The target is an archaeal universal stress protein.

Target sequence: MSRFLVACDGSELSGKALEKAITMAREDDEIVVLYVIPQTLIEEFRGIIPEVTKAEAQDVVNKAADTVKARGRKAIVLVREGDIAKEIIHFAQELECSLILIGSRGMSKISTFALGSVAEQVAKNADRAVLIIK

Starting nanobody, numbered sequentially along the chain: QVQLQESGGGLVQSGGSLRLSCAASRNNFRILAMGWYRQAPGNQRELVASIDSKGKTDYVDSVKGRFTISRDIAENTVYLQMNSLNPEDTAVYYCKGLFSRNGVFLFYWGKGTQVTVSS

Predicted starting complex, target first:
């Protein structure tokens, strides 16, 4: 049994990362779908709206989990708040994931030739295999 | 993209009232929260009041009991009823919205509307 962590942010590339994890997974493997609400989002509203942002994030991970389950795989969903790269690395360690899957960029308008800051930080700082989806 | 249009600002005497409106353009985003900020000359922009999609409100202490935020969901509009105004409420008032589509969170600002409270 292996556990793969997929970082979701609603982007097309994070969806491709999820698809890759599903195709790689064996029947008894688990897919962790992690959505991190950026701390900067919360600080912009001075932390006033945590329930609505958590509910929206939860809907995203639940939809992803439904996709995983419909494809015959086990899903674990997590919603966290904080620094995106740090939370990804932390929960990959805490849940003993053998692989982290992330998109090469999130919703930012970065060229197709450059890594986004989250992918760069995870690739530099993770202590396990990272698969970056282009 | 979402455009926010503010209205209702102006000049009012101390003790008076104004009602600000902020309408969001039609869009396929879910509105998660709307809020009002203000910026007096020489100061940082500060949150005044907010309302989320479930109707939960929050106010800065200096306006509690005097200002009321509300929304019209059908019209994608948020209001700020400002009563018992005093000169310290003089500022440019900005609407800010938090929007979502498929888990992507986006903020949009309005252009601002001037509120001036005379002695």
């Amino acid at each position: 049994m292996s556990r793969f962590l997929v970082a979701c942010d609603g982007s097309e590339l994070s969806g491709k990362a999820l698809e890759k994890a599903i195709t790689m997974a064996r029947e008894d493997d688990e897919i962790v779908v992690l959505y991190v609400i950026p701390q900067t989002l919360i600080e912009e509203f001075r932390g006033i709206i945590p329930e609505v942002t958590k509910a929206e994030a939860q809907d995203v991970v639940n939809k992803a989990a439904d996709t995983v389950k419909a494809r015959g795989r086990k899903a674990i969903v997590l919603v966290r708040e904080g620094d995106i790269a740090k939370e990804i690395i932390h929960f990959a360690q805490e849940l003993e994931c053998s692989l982290i899957l992330i998109g090469s960029r999130g919703m930012s308008k970065i060229s197709t030739f450059a890594l986004g800051s989250v992918a760069e930080q995870v690739a530099k700082n993770a202590d396990r295999a990272v698969l970056i989806i282009k | 993209q979402v455009q926010l249009q503010e209205s209702g600002g102006g000049l009012v005497q101390s003790g008076g009232s104004l009602r600000l409106s902020c309408a969001a353009s039609r869009n396929n985003f879910r509105i998660l929260a709307m809020g009002w900020y203000r910026q007096a000359p020489g100061n940082q922009r500060e949150l005044v009041a907010s309302i989320d999609s479930k109707g939960k409100t929050d106010y800065v202490d200096s306006v509690k009991g005097r200002f009321t935020i509300s929304r019209d969901i059908a019209e994608n509009t948020v209001y700020l009823q400002m009563n018992s105004l005093n000169p310290e409420d003089t500022a440019v008032y900005y609407c800010k919205g938090l929007f979502s589509r498929n888990g992507v969170f986006l903020f949009y600002w309005g252009k601002g509307t001037q509120v001036t409270v005379s002695s």

All structures here, and all judgments of whether a swap strengthens, weakens or maintains binding, are computed rather than measured.

Variant 1, D52S/S53K/G103D/F105V, underperforms the starting binder in silico. At the start, binder F105 in CDR3 lies against target Y35, L41, T53 and E56, and the G103 backbone hydrogen-bonds to target Y35. In CDR2, D52 rests on target V52, which S53 only grazes. The variant has no reliable model, but valine probably cannot cover the surface that the phenylalanine ring does. The starting design remains the current lead.

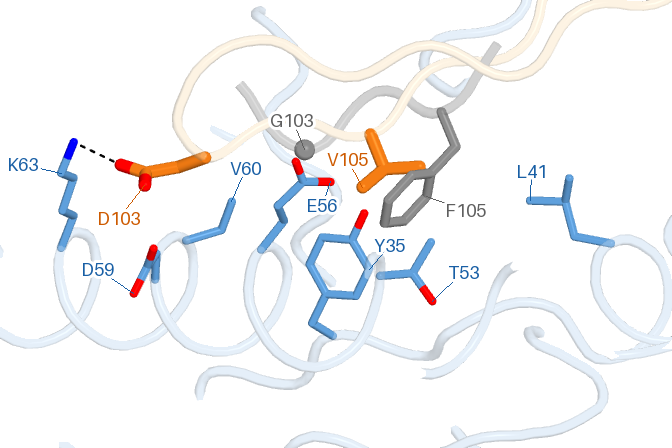
F105V and G103D near target Y35, L41, T53 and E56, with old side chains gray, new ones orange and target residues blue. Only one of the repeated predictions is pictured each time, with dashes for its possible hydrogen bonds; the discussion ignores those that don't recur across predictions.

Variant 2 carries D58W/V104P, and predicted affinity rises sharply. Binder D58 sits against target I48, whereas W58 meets target R46, and aromatic rings generally pair well with arginine. Binder P104 keeps valine's contact with target M107 and adds target G10 and S11, perhaps also stiffening CDR3. Elsewhere, binder S50 gains a hydrogen bond to the target F45 backbone, and binder K54 a salt bridge to target E51. Binder Y37 trades its hydrogen bond to the target E44 backbone for contact with target F45. Either swap could be responsible, and both enter the current lead.

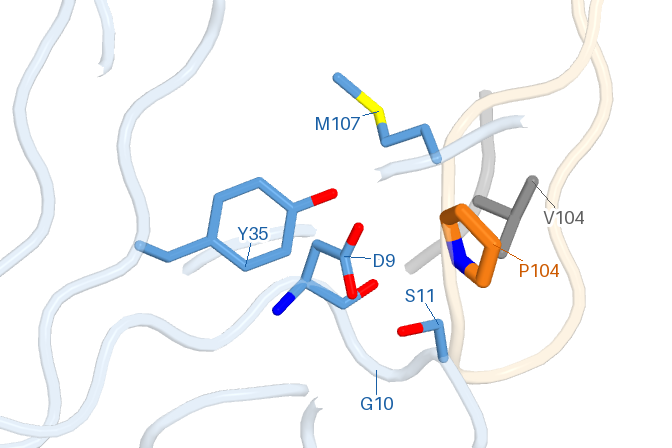
V104P beside target G10, S11 and M107.

Variant 3, L32N/I51E, is strongly disfavored by the calculation. In CDR1, L32 leans on target E56, while N32 touches target V52 instead. Binder position 51 only brushes target I48 in either form. The binder also loses K54's salt bridge and F105's contact with target I37. Position 51 usually faces a nanobody's core, so a charge there may disturb CDR2. Neither swap is kept.

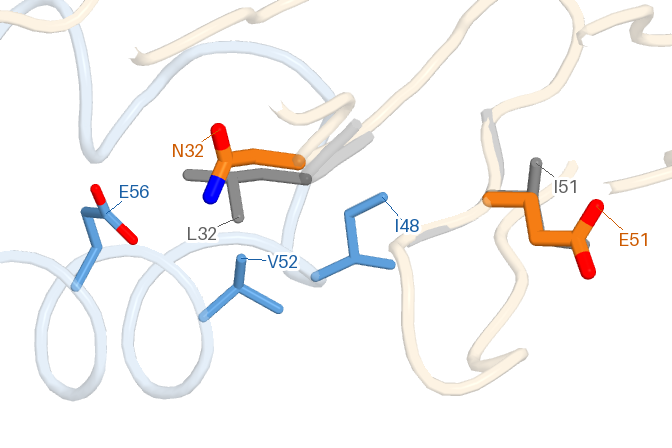
L32N and I51E with target I48, V52 and E56.

With L98F/P104F, variant 4, computed binding goes down steeply. In the current lead, L98 lightly touches target F45, I49 and T53, and P104 fits against target G10, S11 and M107. The variant cannot be placed with confidence, so crowding by the larger CDR3 side chains is only a possible explanation. The current lead stands.

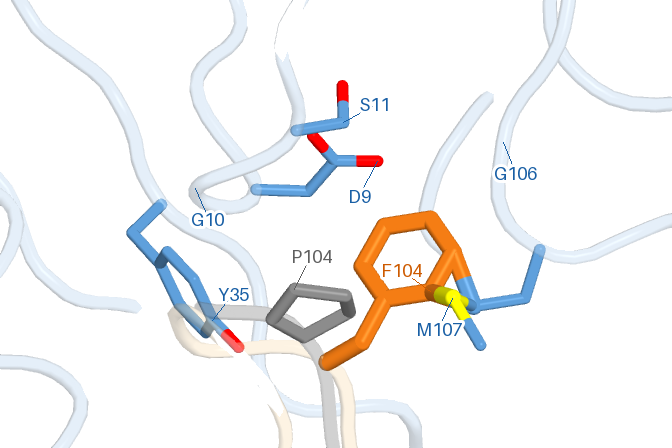
P104F near target D9, G10, S11 and M107.

Variant 5, S53N/G103E, is predicted to diminish binding greatly. Before the swaps, binder S53 skims target V52, and G103 lies just within reach of target D9, G10, Y35 and V60. No dependable structure emerges afterward. Glutamate might be repelled by target D9, or the loop may need glycine's backbone freedom. Both swaps are dropped.

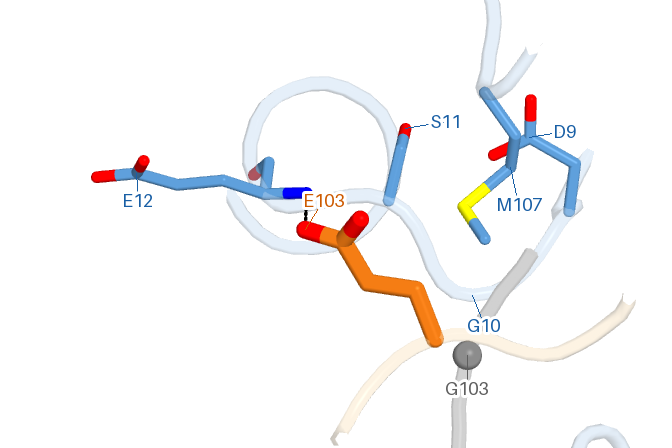
G103E alongside target D9, G10, S11 and E12.

Variant 6, K54F/N102G/L106H/F107L, outperforms the current lead in silico. Binder F54 still covers target E51 and V52, without lysine's salt bridge. In CDR3, G102 gives up asparagine's hydrogen bond to target K63, while H106 reaches target M107 where leucine has no steady partner. Binder L107 preserves phenylalanine's contacts with target L41, E44 and F45, and target F45 now engages binder L98 in place of Y37. Better packing may outweigh the lost polar bonds, though no swap can be credited alone. All four carry forward.

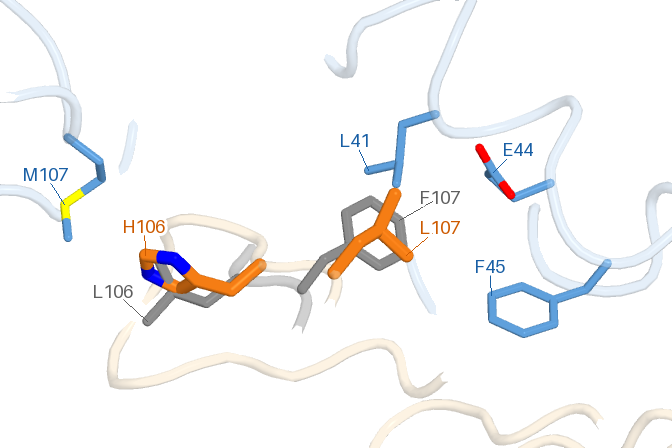
F107L and L106H with target L41, E44, F45 and M107.

For variant 7, S50F/K56N/K96L/G103N, predicted affinity falls a long way. Binder F50 and L96 still touch target F45, but S50's hydrogen bond to that residue's backbone and K96's salt bridge to target E44 are gone. Binder N103 meets target G10 and loses glycine's bond to target Y35. Binder N56 exchanges lysine's packing against target I48 for a hydrogen bond to target E51, and W58 shifts from target R46 to I48. The new contacts apparently cannot make up for those lost, and the variant is set aside.

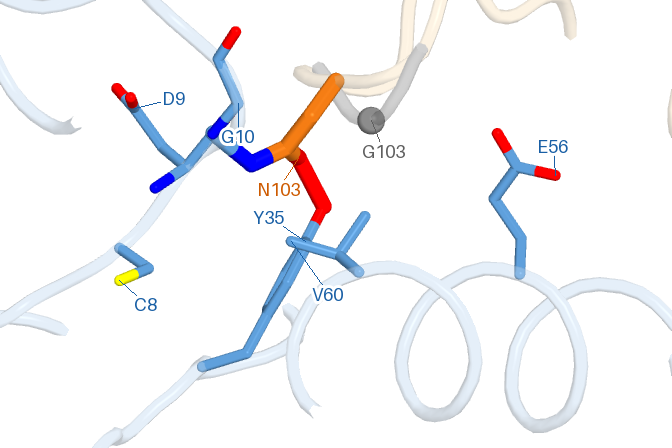
G103N among target D9, G10, Y35 and V60.

Variant 8, L32I/I51V/S53D/G103S, underperforms badly in silico. In the current lead, L32 contacts target E56, I51 and S53 graze target I48 and V52 respectively, and G103 bonds to target Y35. Without a trustworthy model of the variant, the contacts cannot explain the drop, although replacing G103 again accompanies a loss. Nothing is retained.

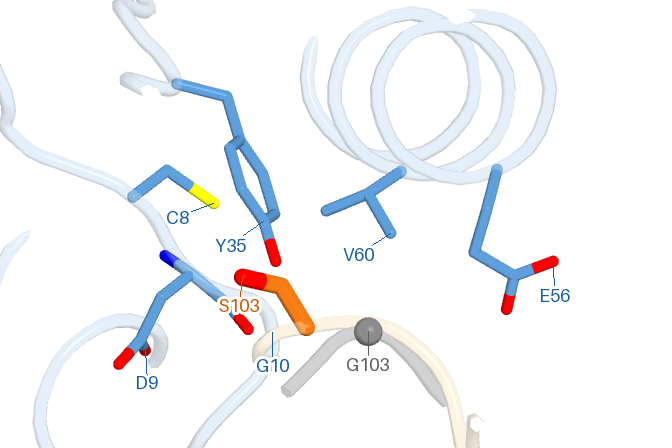
G103S, overlaid on the earlier design's pose, near target G10, Y35 and V60.

The calculation heavily disfavors variant 9, L98G/F105L. Binder L98 normally nestles against target L41 and F45, while F105 spans target Y35, I37, L41, T53 and E56. How the variant would sit is uncertain, but both swaps remove hydrophobic bulk from CDR3 and plausibly leave this patch underfilled. The current lead is unchanged.

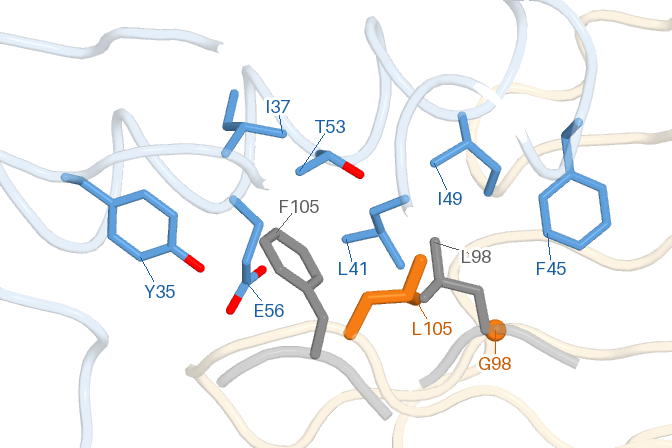
F105L and L98G facing target Y35, I37, L41 and F45.

Variant 10, S100T/Y108W, is predicted to boost binding. Binder T100 stays against target E56 but lacks serine's hydrogen bond to it, and neither tyrosine nor tryptophan at binder position 108 has a lasting target contact. The contacts do not account for the gain; the bulkier residues might help hold CDR3 in shape. This variant becomes the current lead.

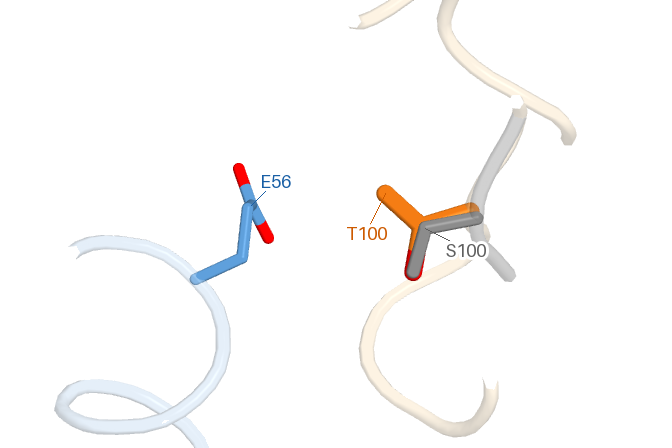
S100T next to target E56.

In variant 11, A33S/S50I/S53L/G102A, computed binding goes down markedly. Binder S33 keeps alanine's contact with target F45, L53 settles onto target V52, and position 102 remains peripheral. Binder I50 touches target F45 and I48 but lacks the hydroxyl for serine's bond to the F45 backbone. Binder L47 and K96 also lose contact with target F45, suggesting a poorer fit around that ring. The swaps are discarded.

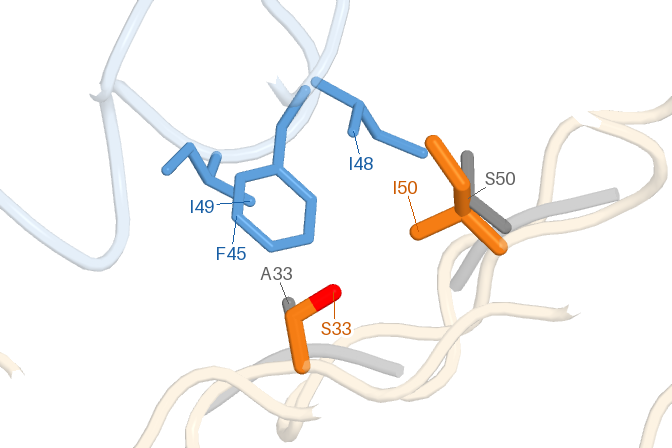
S50I and A33S around target F45, I48 and I49.

Variant 12 introduces K56I/T57F, and predicted affinity falls sharply. Binder position 56 rests on target I48 before and after, and position 57 only skims the same residue. These unchanged contacts offer no explanation for the loss. The current lead keeps K56 and T57 in CDR2.

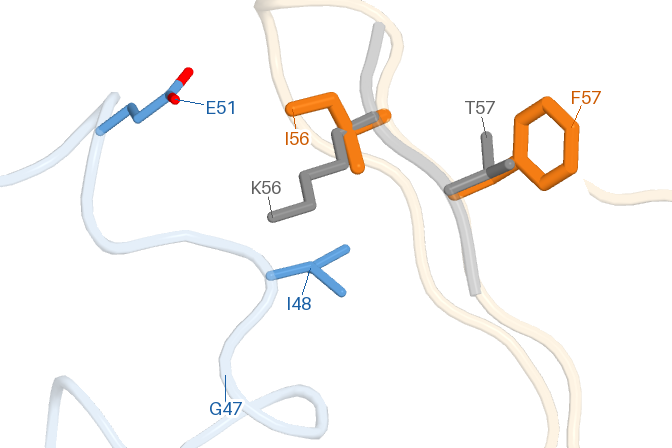
K56I and T57F beside target G47, I48 and E51.

M34W/G103V, variant 13, is predicted to diminish binding substantially. Binder position 34, in CDR1, hardly reaches target F45 with either side chain. Binder V103 presses on target D9, Y35 and V60, but glycine's backbone hydrogen bond disappears, as do the contacts of P104 with target S11 and F105 with target I37. Valine may displace the loop, and tryptophan may strain the nanobody core. Neither is adopted.

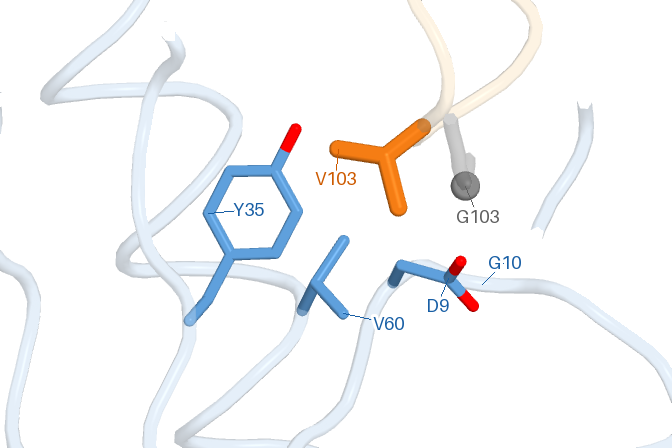
G103V with target D9, G10, Y35 and V60.

Variant 14, L98R/F105N, underperforms by a wide margin in silico. In the current lead, L98 touches target F45, and F105 covers the patch around target Y35, I37 and L41. No convincing complex is obtained for the variant, but charged and polar side chains would be expected to suit this oily surface poorly. The current lead holds.

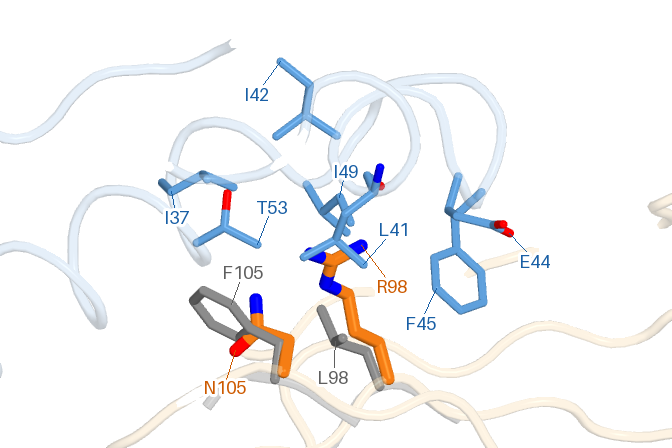
F105N and L98R, overlaid on the earlier design's pose, near target I37, L41, F45 and T53.

Variant 15, S53L/T100G, is strongly disfavored by the calculation. Binder L53 makes fuller contact with target V52 than serine does. Binder G100 loses most of threonine's contact with target E56, although the G102 backbone gains a hydrogen bond to that residue. Lost packing or a floppier CDR3 could be responsible, but S53L is not tested alone and may contribute. Neither swap is kept.

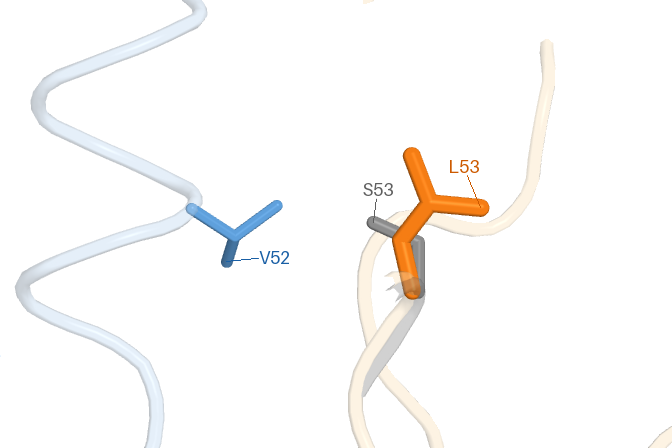
S53L beside target V52.

The best design overall is variant 10, which carries K54F/W58 substitutions in CDR2 along with its CDR3 changes, in full K54F/D58W/S100T/N102G/V104P/L106H/F107L/Y108W. It far outperforms the start in silico, and its interface is modelled with confidence.

Final sequence: QVQLQESGGGLVQSGGSLRLSCAASRNNFRILAMGWYRQAPGNQRELVASIDSFGKTWYVDSVKGRFTISRDIAENTVYLQMNSLNPEDTAVYYCKGLFTRGGPFHLWWGKGTQVTVSS

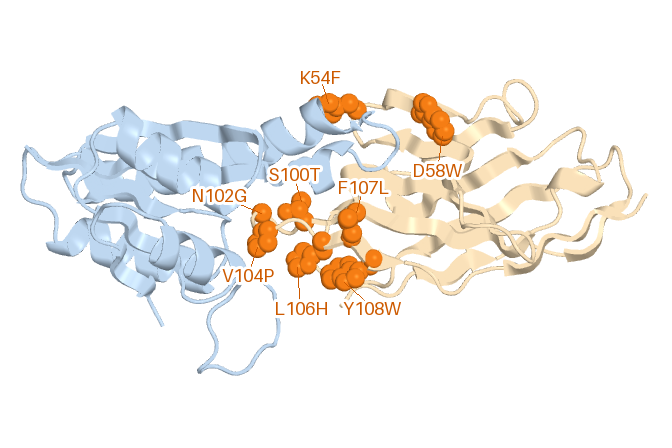
The whole final complex, with the target pale blue, the binder pale orange and side chains that differ from the start as orange spheres.

The predictions favor a binder that covers the target's hydrophobic surface at Y35, I37, L41 and F45. On the binder, that means an aromatic ring at 105, leucines at 98 and 107, and A33 and L47 against target F45. Polar anchors border this patch: a small hydroxyl at binder position 50 bonds to the target F45 backbone, and positive charges at 30 and 96 pair with target E56 and E44 respectively.

At the CDR3 tip, the calculations favor glycine at 103 for its backbone bond to target Y35, proline at 104 against target D9 and S11, and threonine at 100 against target E56. In CDR2, they favor a design with tryptophan at 58 on target R46, phenylalanine at 54 over target E51 and V52, and lysine at 56 on target I48.

The predictions argue against adding a side chain at binder position 103, shrinking F105, replacing L98 or S53, or putting hydrophobic bulk at 50. Because every swap is tested alongside others, each of these preferences is an inference from combined changes.